The target is a Knr4/Smi1-like domain-containing protein from Bacteroidota.

Target sequence: MSYKNEILRLGGMRELFSEHPTKLENEEISEIETIVNGKIPQDVRDFLLTYGICDFNYEVEFKPYSSRAEYVHSPESEQPNFSFNGSMLGVFFGRDSGRDDAYDIFKNIKTYKERIPNKFVPFGNDGMGNLILISLNDIDYGKIYFWYHEAEWDSEDYEEETGLSMTEDVKYQNLWLIGINFDDFFSRLEILSID

Starting nanobody, numbered sequentially along the chain: QVQLQESGGGLVQAGGSLRLSCAASGTTISLYAMGWYRQAPGKERELVAGIFIRGGTKYADSVKSRFTISRDNAKNTVYLQMNSLKPEDTAVYYCAAIDPRRPGYAYWGQGTQVTVSS

This is the structural model for those sequences.
């Protein structure tokens, strides 16, 4: 089903800011594509044009395809270092050039540029300090990932532990697949029962 | 400045129970997502239980149905009730206050040791 039908199923979206527009413009999406050197999928472009900085009206959870990260490397162990069984959706990013720009998509792209794989775009968070990313790379184009900050290697720590330079593949070690495309990501979301 | 102090750890027999407390000062915990993490020797720190600002909770699969996170805003304190403890629950348990607007930023307590004997 389309992501729009899934939004209806999930009880709709809530705008976090009503006093100024937070939707992106076509020119801003093109700017993102230039910055990350990749093309935004049409349905994701439509979402960014249609919805601003927003969250769901209810608490919404998501689960990974696998409890193991996409790439696991440990200098000290052959076991997966980390497991993930799901989280709650936080905020979807939009445009906000104001003083508190925590949910501005450009700010998040800049802030995490060296910490996420090349041609990845952060477009949301989970409310526990983690990110939701989409890949614009050919090999995994349009796939949606959960980025877990506690499992992150920085390049200096990686080099100290392994003696090797940190490659792009290693940046997948704290990523869990949560959608094979945008429609699939939304189709896997569930309202947490509220009693 | 935000400070978190854990208490309630100790030595307990398998099958027993413990209740951990995390008292916060310098802020109001209702402004944060609150989490309990644990780290066993030679392992990475893992999220055990979280309570989100909107009230939802999540648990690691290994502790689901055995552990319960809760918070008391009046006491500015977060709890972890741990039942049916197993030796593999042995770890240092840390409390964290997580600002959902700032991915990667958190305040951490000093940790409290939980040791479960077989």

All structures and binding effects here are computed, not measured, and may be mistaken.

The predicted effect of Ile98Met in CDR3, judged against the starting design as reference, is a reduction in binding. Both side chains rest on target Met128. Binder Ala33 and Pro103 gain some packing, but binder Tyr59 loses its backbone hydrogen bond to target Asn85. Flexible methionine may hold this hydrophobic patch less firmly than branched isoleucine.

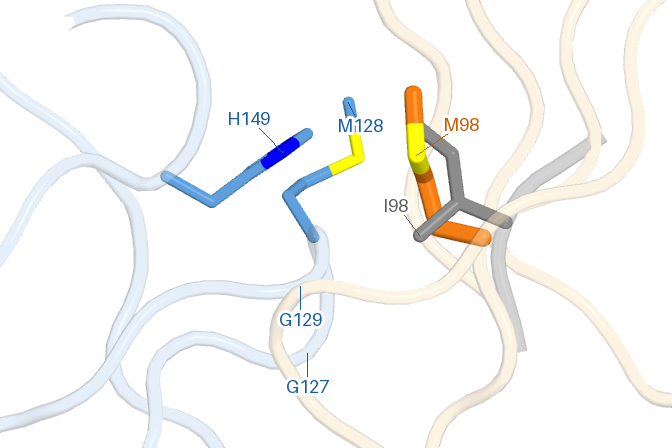
Ile98Met near target Met128, with the old side chain gray, the new one orange and target residues blue. Each close-up shows one of several predicted models, with close polar atoms joined by dashes; the discussion ignores those that don't recur across predictions.

The variant with Tyr59Leu in CDR2 and Pro100Val and Pro103Phe in CDR3 is a stronger predicted binder than the reference. Binder Phe103 keeps the proline's backbone hydrogen bond to target Tyr112 and packs against target Asp101, Ala102, Asn108, Thr111 and Tyr112. Binder Val100 trades a backbone bond to target Asn125 for packing on Gly127 and Met128, while binder Leu59 only grazes target Asn85. The broader packing plausibly helps, though the credit cannot be divided. This design becomes the reference.

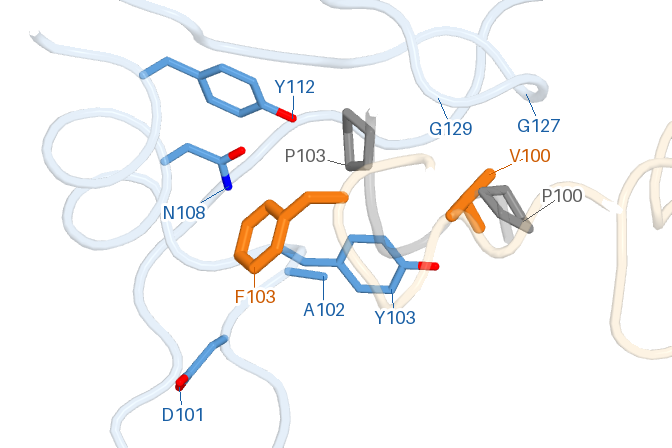
Pro103Phe and Pro100Val near target Ala102, Asn108, Tyr112 and Gly127.

Combining Phe52Ser in CDR2 with Phe103Leu gives far worse predicted binding, and the nanobody cannot be placed reliably on the target. In the reference, binder Phe52 covers target Met88, Gly127 and Met128, and binder Phe103 lies against target Asn108, Thr111 and Tyr112. Losing either ring could be responsible.

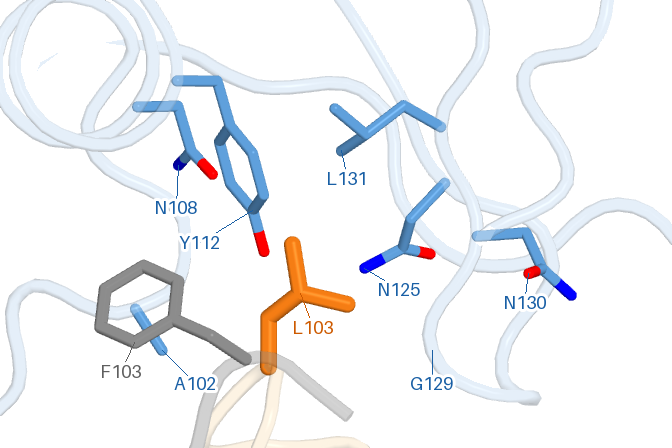
Phe103Leu near target Ala102, Asn108 and Tyr112.

With Phe52Gly and Arg101Lys introduced, predicted affinity falls sharply and the binding geometry becomes uncertain. Glycine leaves nothing to cover the two target methionines. Lysine keeps the charge of binder Arg101, which pairs with target Asp100 in the reference, but lacks its broad guanidinium group. The two effects cannot be separated.

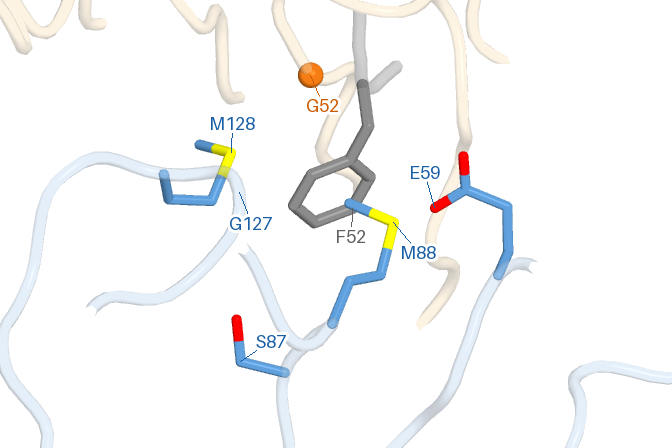
Phe52Gly near target Met88, Gly127 and Met128.

Phe52Arg, Val100Tyr and Arg101Tyr together likely make a much poorer binder than the reference, with no dependable model of the complex. The substitutions put a charge where the ring met the target's methionines, add bulk beside target Gly127 and Met128, and remove the charge that paired with target Asp100. Any of these could be costly.

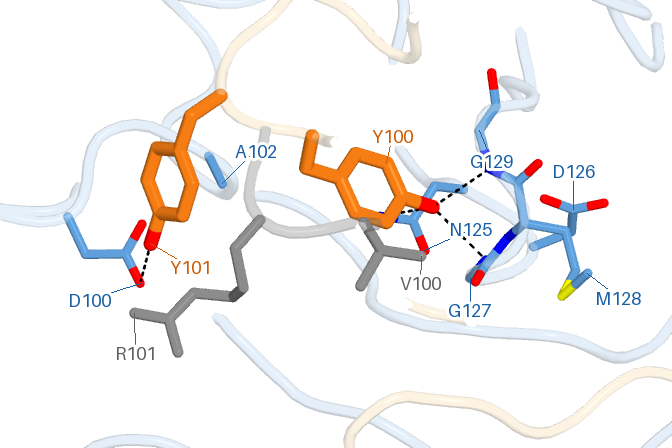
Val100Tyr and Arg101Tyr near target Asp100, Gly127 and Met128.

The predicted effect of Phe103Tyr on binding is an improvement. The ring still packs on target Ala102, Asn108, Thr111 and Tyr112, and the backbone bond to Tyr112 remains. Nearby, binder Arg101 gains a backbone hydrogen bond with target Ala102, and its salt bridge is now with target Asp101. The hydroxyl makes no identified bond, but may suit this partly polar surface. Tyr103 is carried into the new reference.

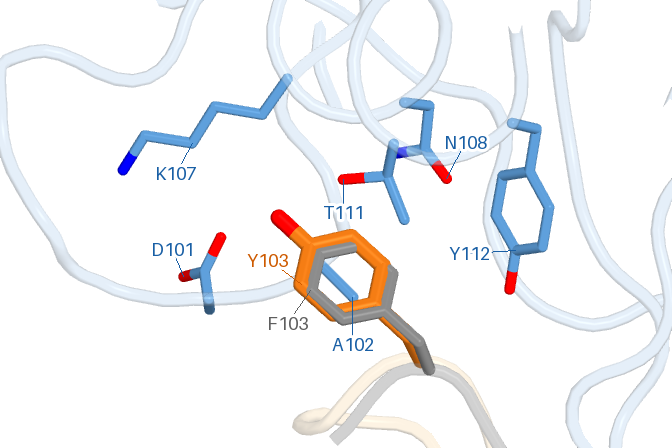
Phe103Tyr near target Ala102, Asn108, Thr111 and Tyr112.

The Phe52Asn and Lys58Leu variant, set against the reference, is predicted to be a far weaker binder, with an unresolved placement. Asparagine offers a small polar group to the target's methionine patch, while leucine removes a CDR2 charge that lightly brushes target Asn85, Gly86 and Ser87. This design cannot show which matters more.

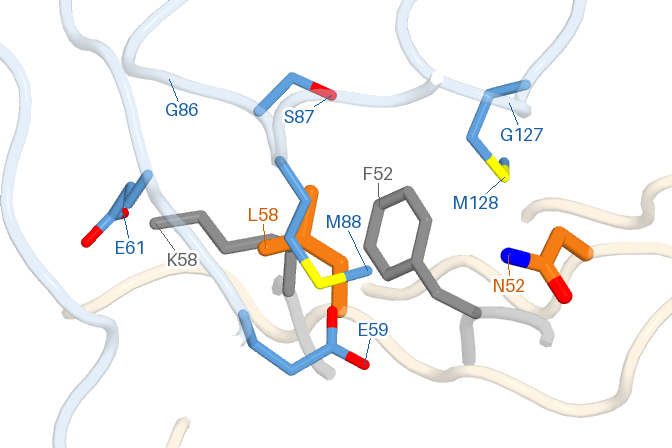
Lys58Leu and Phe52Asn near target Glu61, Gly86, Met88 and Met128.

Arg101Met scores far worse than the reference for predicted binding. Methionine still packs on target Tyr103, but loses both the salt bridge to target Asp101 and the backbone bond with target Ala102. Binder Leu47 and Val100 also come away from target Met128, suggesting that the disturbance spreads across the interface.

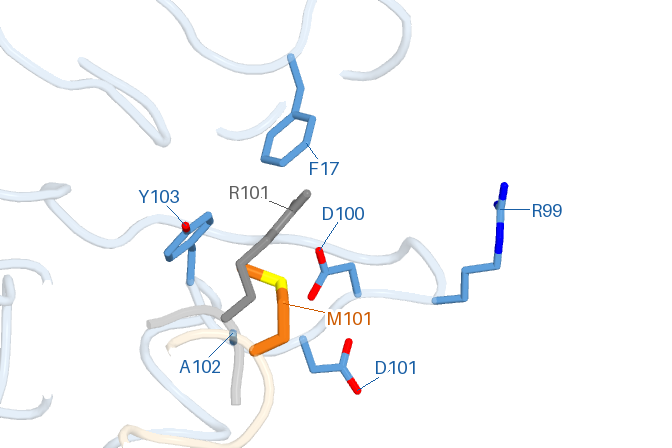
Arg101Met near target Asp101, Ala102 and Tyr103.

With Leu59Tyr, Val100Pro and Tyr103Gly introduced, predicted affinity drops steeply and no trustworthy arrangement emerges. The first two restore starting residues, while glycine strips away the ring that lay on target Ala102, Asn108, Thr111 and Tyr112. That lost packing is a plausible cause, but it is not isolated.

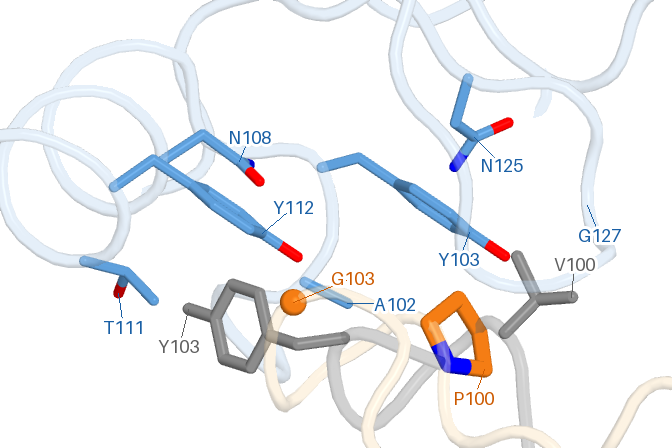
Tyr103Gly and Val100Pro near target Asn108, Thr111, Tyr112 and Gly127.

Val100Leu likely gives a much poorer binder than the reference. Valine packs on target Met128 and Gly129, whereas leucine shifts to Gly127 and Met128. The backbone bonds from binder Leu59 to target Asn85 and from binder Arg101 to target Ala102 disappear, as does binder Leu47's contact with Met128. The longer side chain may fit poorly against this glycine-rich stretch and unseat the nanobody.

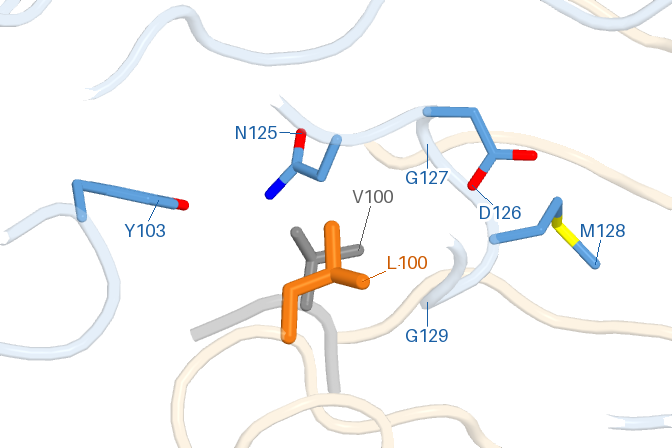
Val100Leu near target Gly127, Met128 and Gly129.

The predicted effect of Lys58Leu alone is a large reduction in binding, leaving the nanobody's position in doubt. The lysine's faint contacts with target Asn85, Gly86 and Ser87 do not explain so large a loss, although its charge may complement nearby target Glu61. This substitution could by itself account for the earlier result with Phe52Asn.

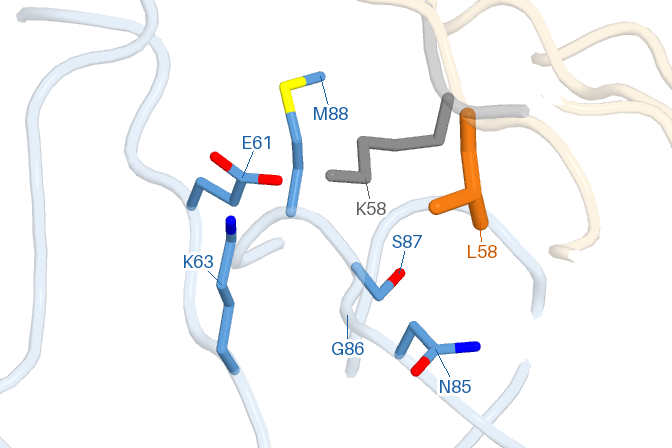
Lys58Leu near target Glu61, Asn85, Gly86 and Ser87.

The Leu59Gly variant is a weaker predicted binder than the reference. Both residues make the same backbone hydrogen bond to target Asn85, so the contacts offer no explanation. Glycine may loosen the binder strand that presents this bond.

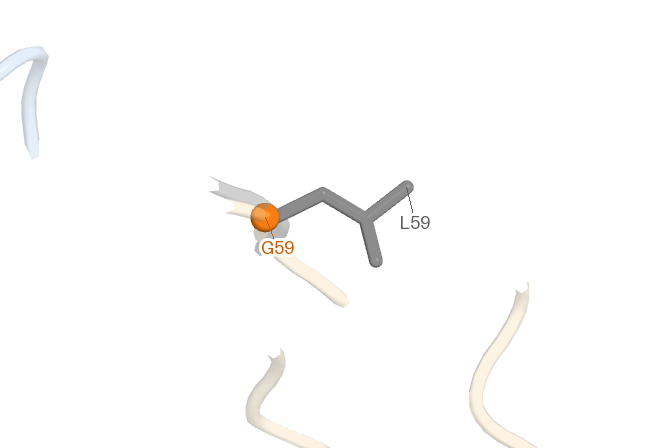
Leu59Gly, with no target residue close enough to be drawn.

Arg101Lys on its own comes out far worse in predicted binding. Despite its charge, lysine loses the salt bridge to target Asp101, the backbone bond with target Ala102 and the packing on target Tyr103, keeping only a glancing contact with Ala102. Binder Tyr103 gains packing on target Lys107, but binder Val100 leaves target Met128. Positive charge alone appears insufficient here.

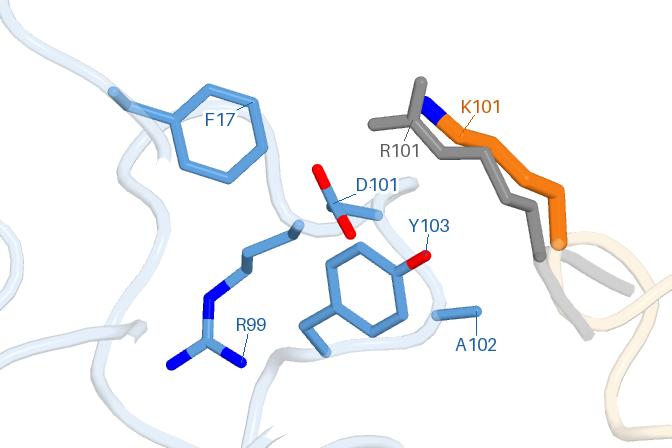
Arg101Lys near target Asp101, Ala102 and Tyr103.

With Gly50Ser in CDR2 and Arg101Gly introduced, predicted affinity rises. Binder Ser50 packs on target Met128, which the glycine hardly reached. Binder Gly101 gives up the salt bridge but keeps the backbone bond with target Ala102 that methionine and lysine both lost, suggesting that this bond matters more than the charge. Binder Lys58 also gains a hydrogen bond to the backbone of target Asn85. Neither substitution is tested alone, and both enter the reference.

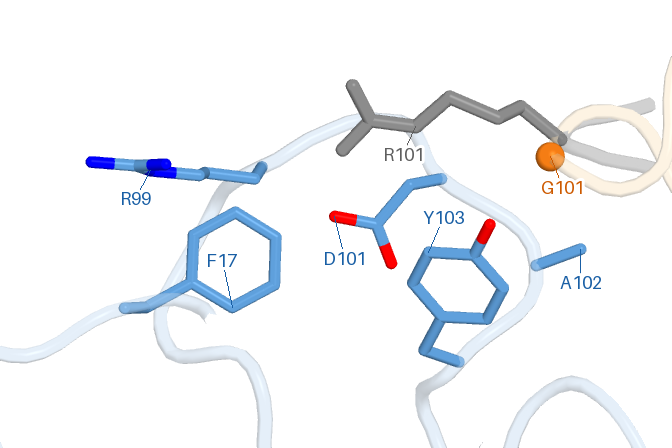
Arg101Gly near target Asp101, Ala102 and Tyr103.

Gly101His likely yields a poorer binder than the reference. Histidine hydrogen-bonds to target Asp100 and packs on target Tyr103, but the backbone bond with target Ala102 is lost. Binder Lys58 also leaves target Asn85, and binder Phe52 leaves target Gly127. The added side-chain contacts apparently fail to compensate.

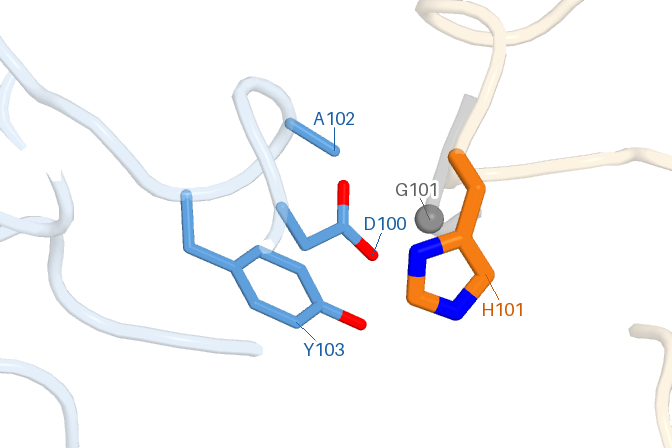
Gly101His near target Asp100, Ala102 and Tyr103.

The best design carries Gly50Ser, Tyr59Leu, Pro100Val, Arg101Gly and Pro103Tyr. It is predicted to bind far better than the starting nanobody, with a confidently modelled interface.

Final sequence: QVQLQESGGGLVQAGGSLRLSCAASGTTISLYAMGWYRQAPGKERELVASIFIRGGTKLADSVKSRFTISRDNAKNTVYLQMNSLKPEDTAVYYCAAIDVGRYGYAYWGQGTQVTVSS

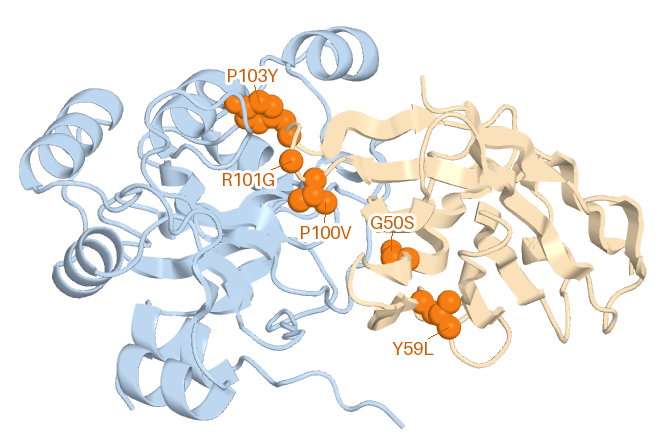
The final complex, with the target pale blue, the binder pale orange and side chains that differ from the start as orange spheres.

The predictions favor a close-fitting, mostly hydrophobic cluster around target Met128, formed by binder Leu47, Ser50, Phe52, Ile98 and Val100. Isoleucine is preferred to methionine at 98, and valine to leucine at 100. Phe52 looks worth keeping, although it is only ever replaced alongside other substitutions.

In CDR3, they favor an aromatic ring at 103, with tyrosine ahead of phenylalanine, against target Ala102, Thr111 and Tyr112. Binder position 101 does best when its backbone bonds to target Ala102, as with arginine or with glycine accompanied by Ser50. Methionine, lysine and histidine lose that bond and are best avoided.

In CDR2, they favor lysine over leucine at 58, where it forms a salt bridge with target Glu61 in the final model, and leucine over glycine at 59, whose backbone bonds to target Asn85. Binder Arg54 and Arg45 pair with target Asp55 and Glu150, and binder Asp61 hydrogen-bonds to target Asn85, but these positions remain untested.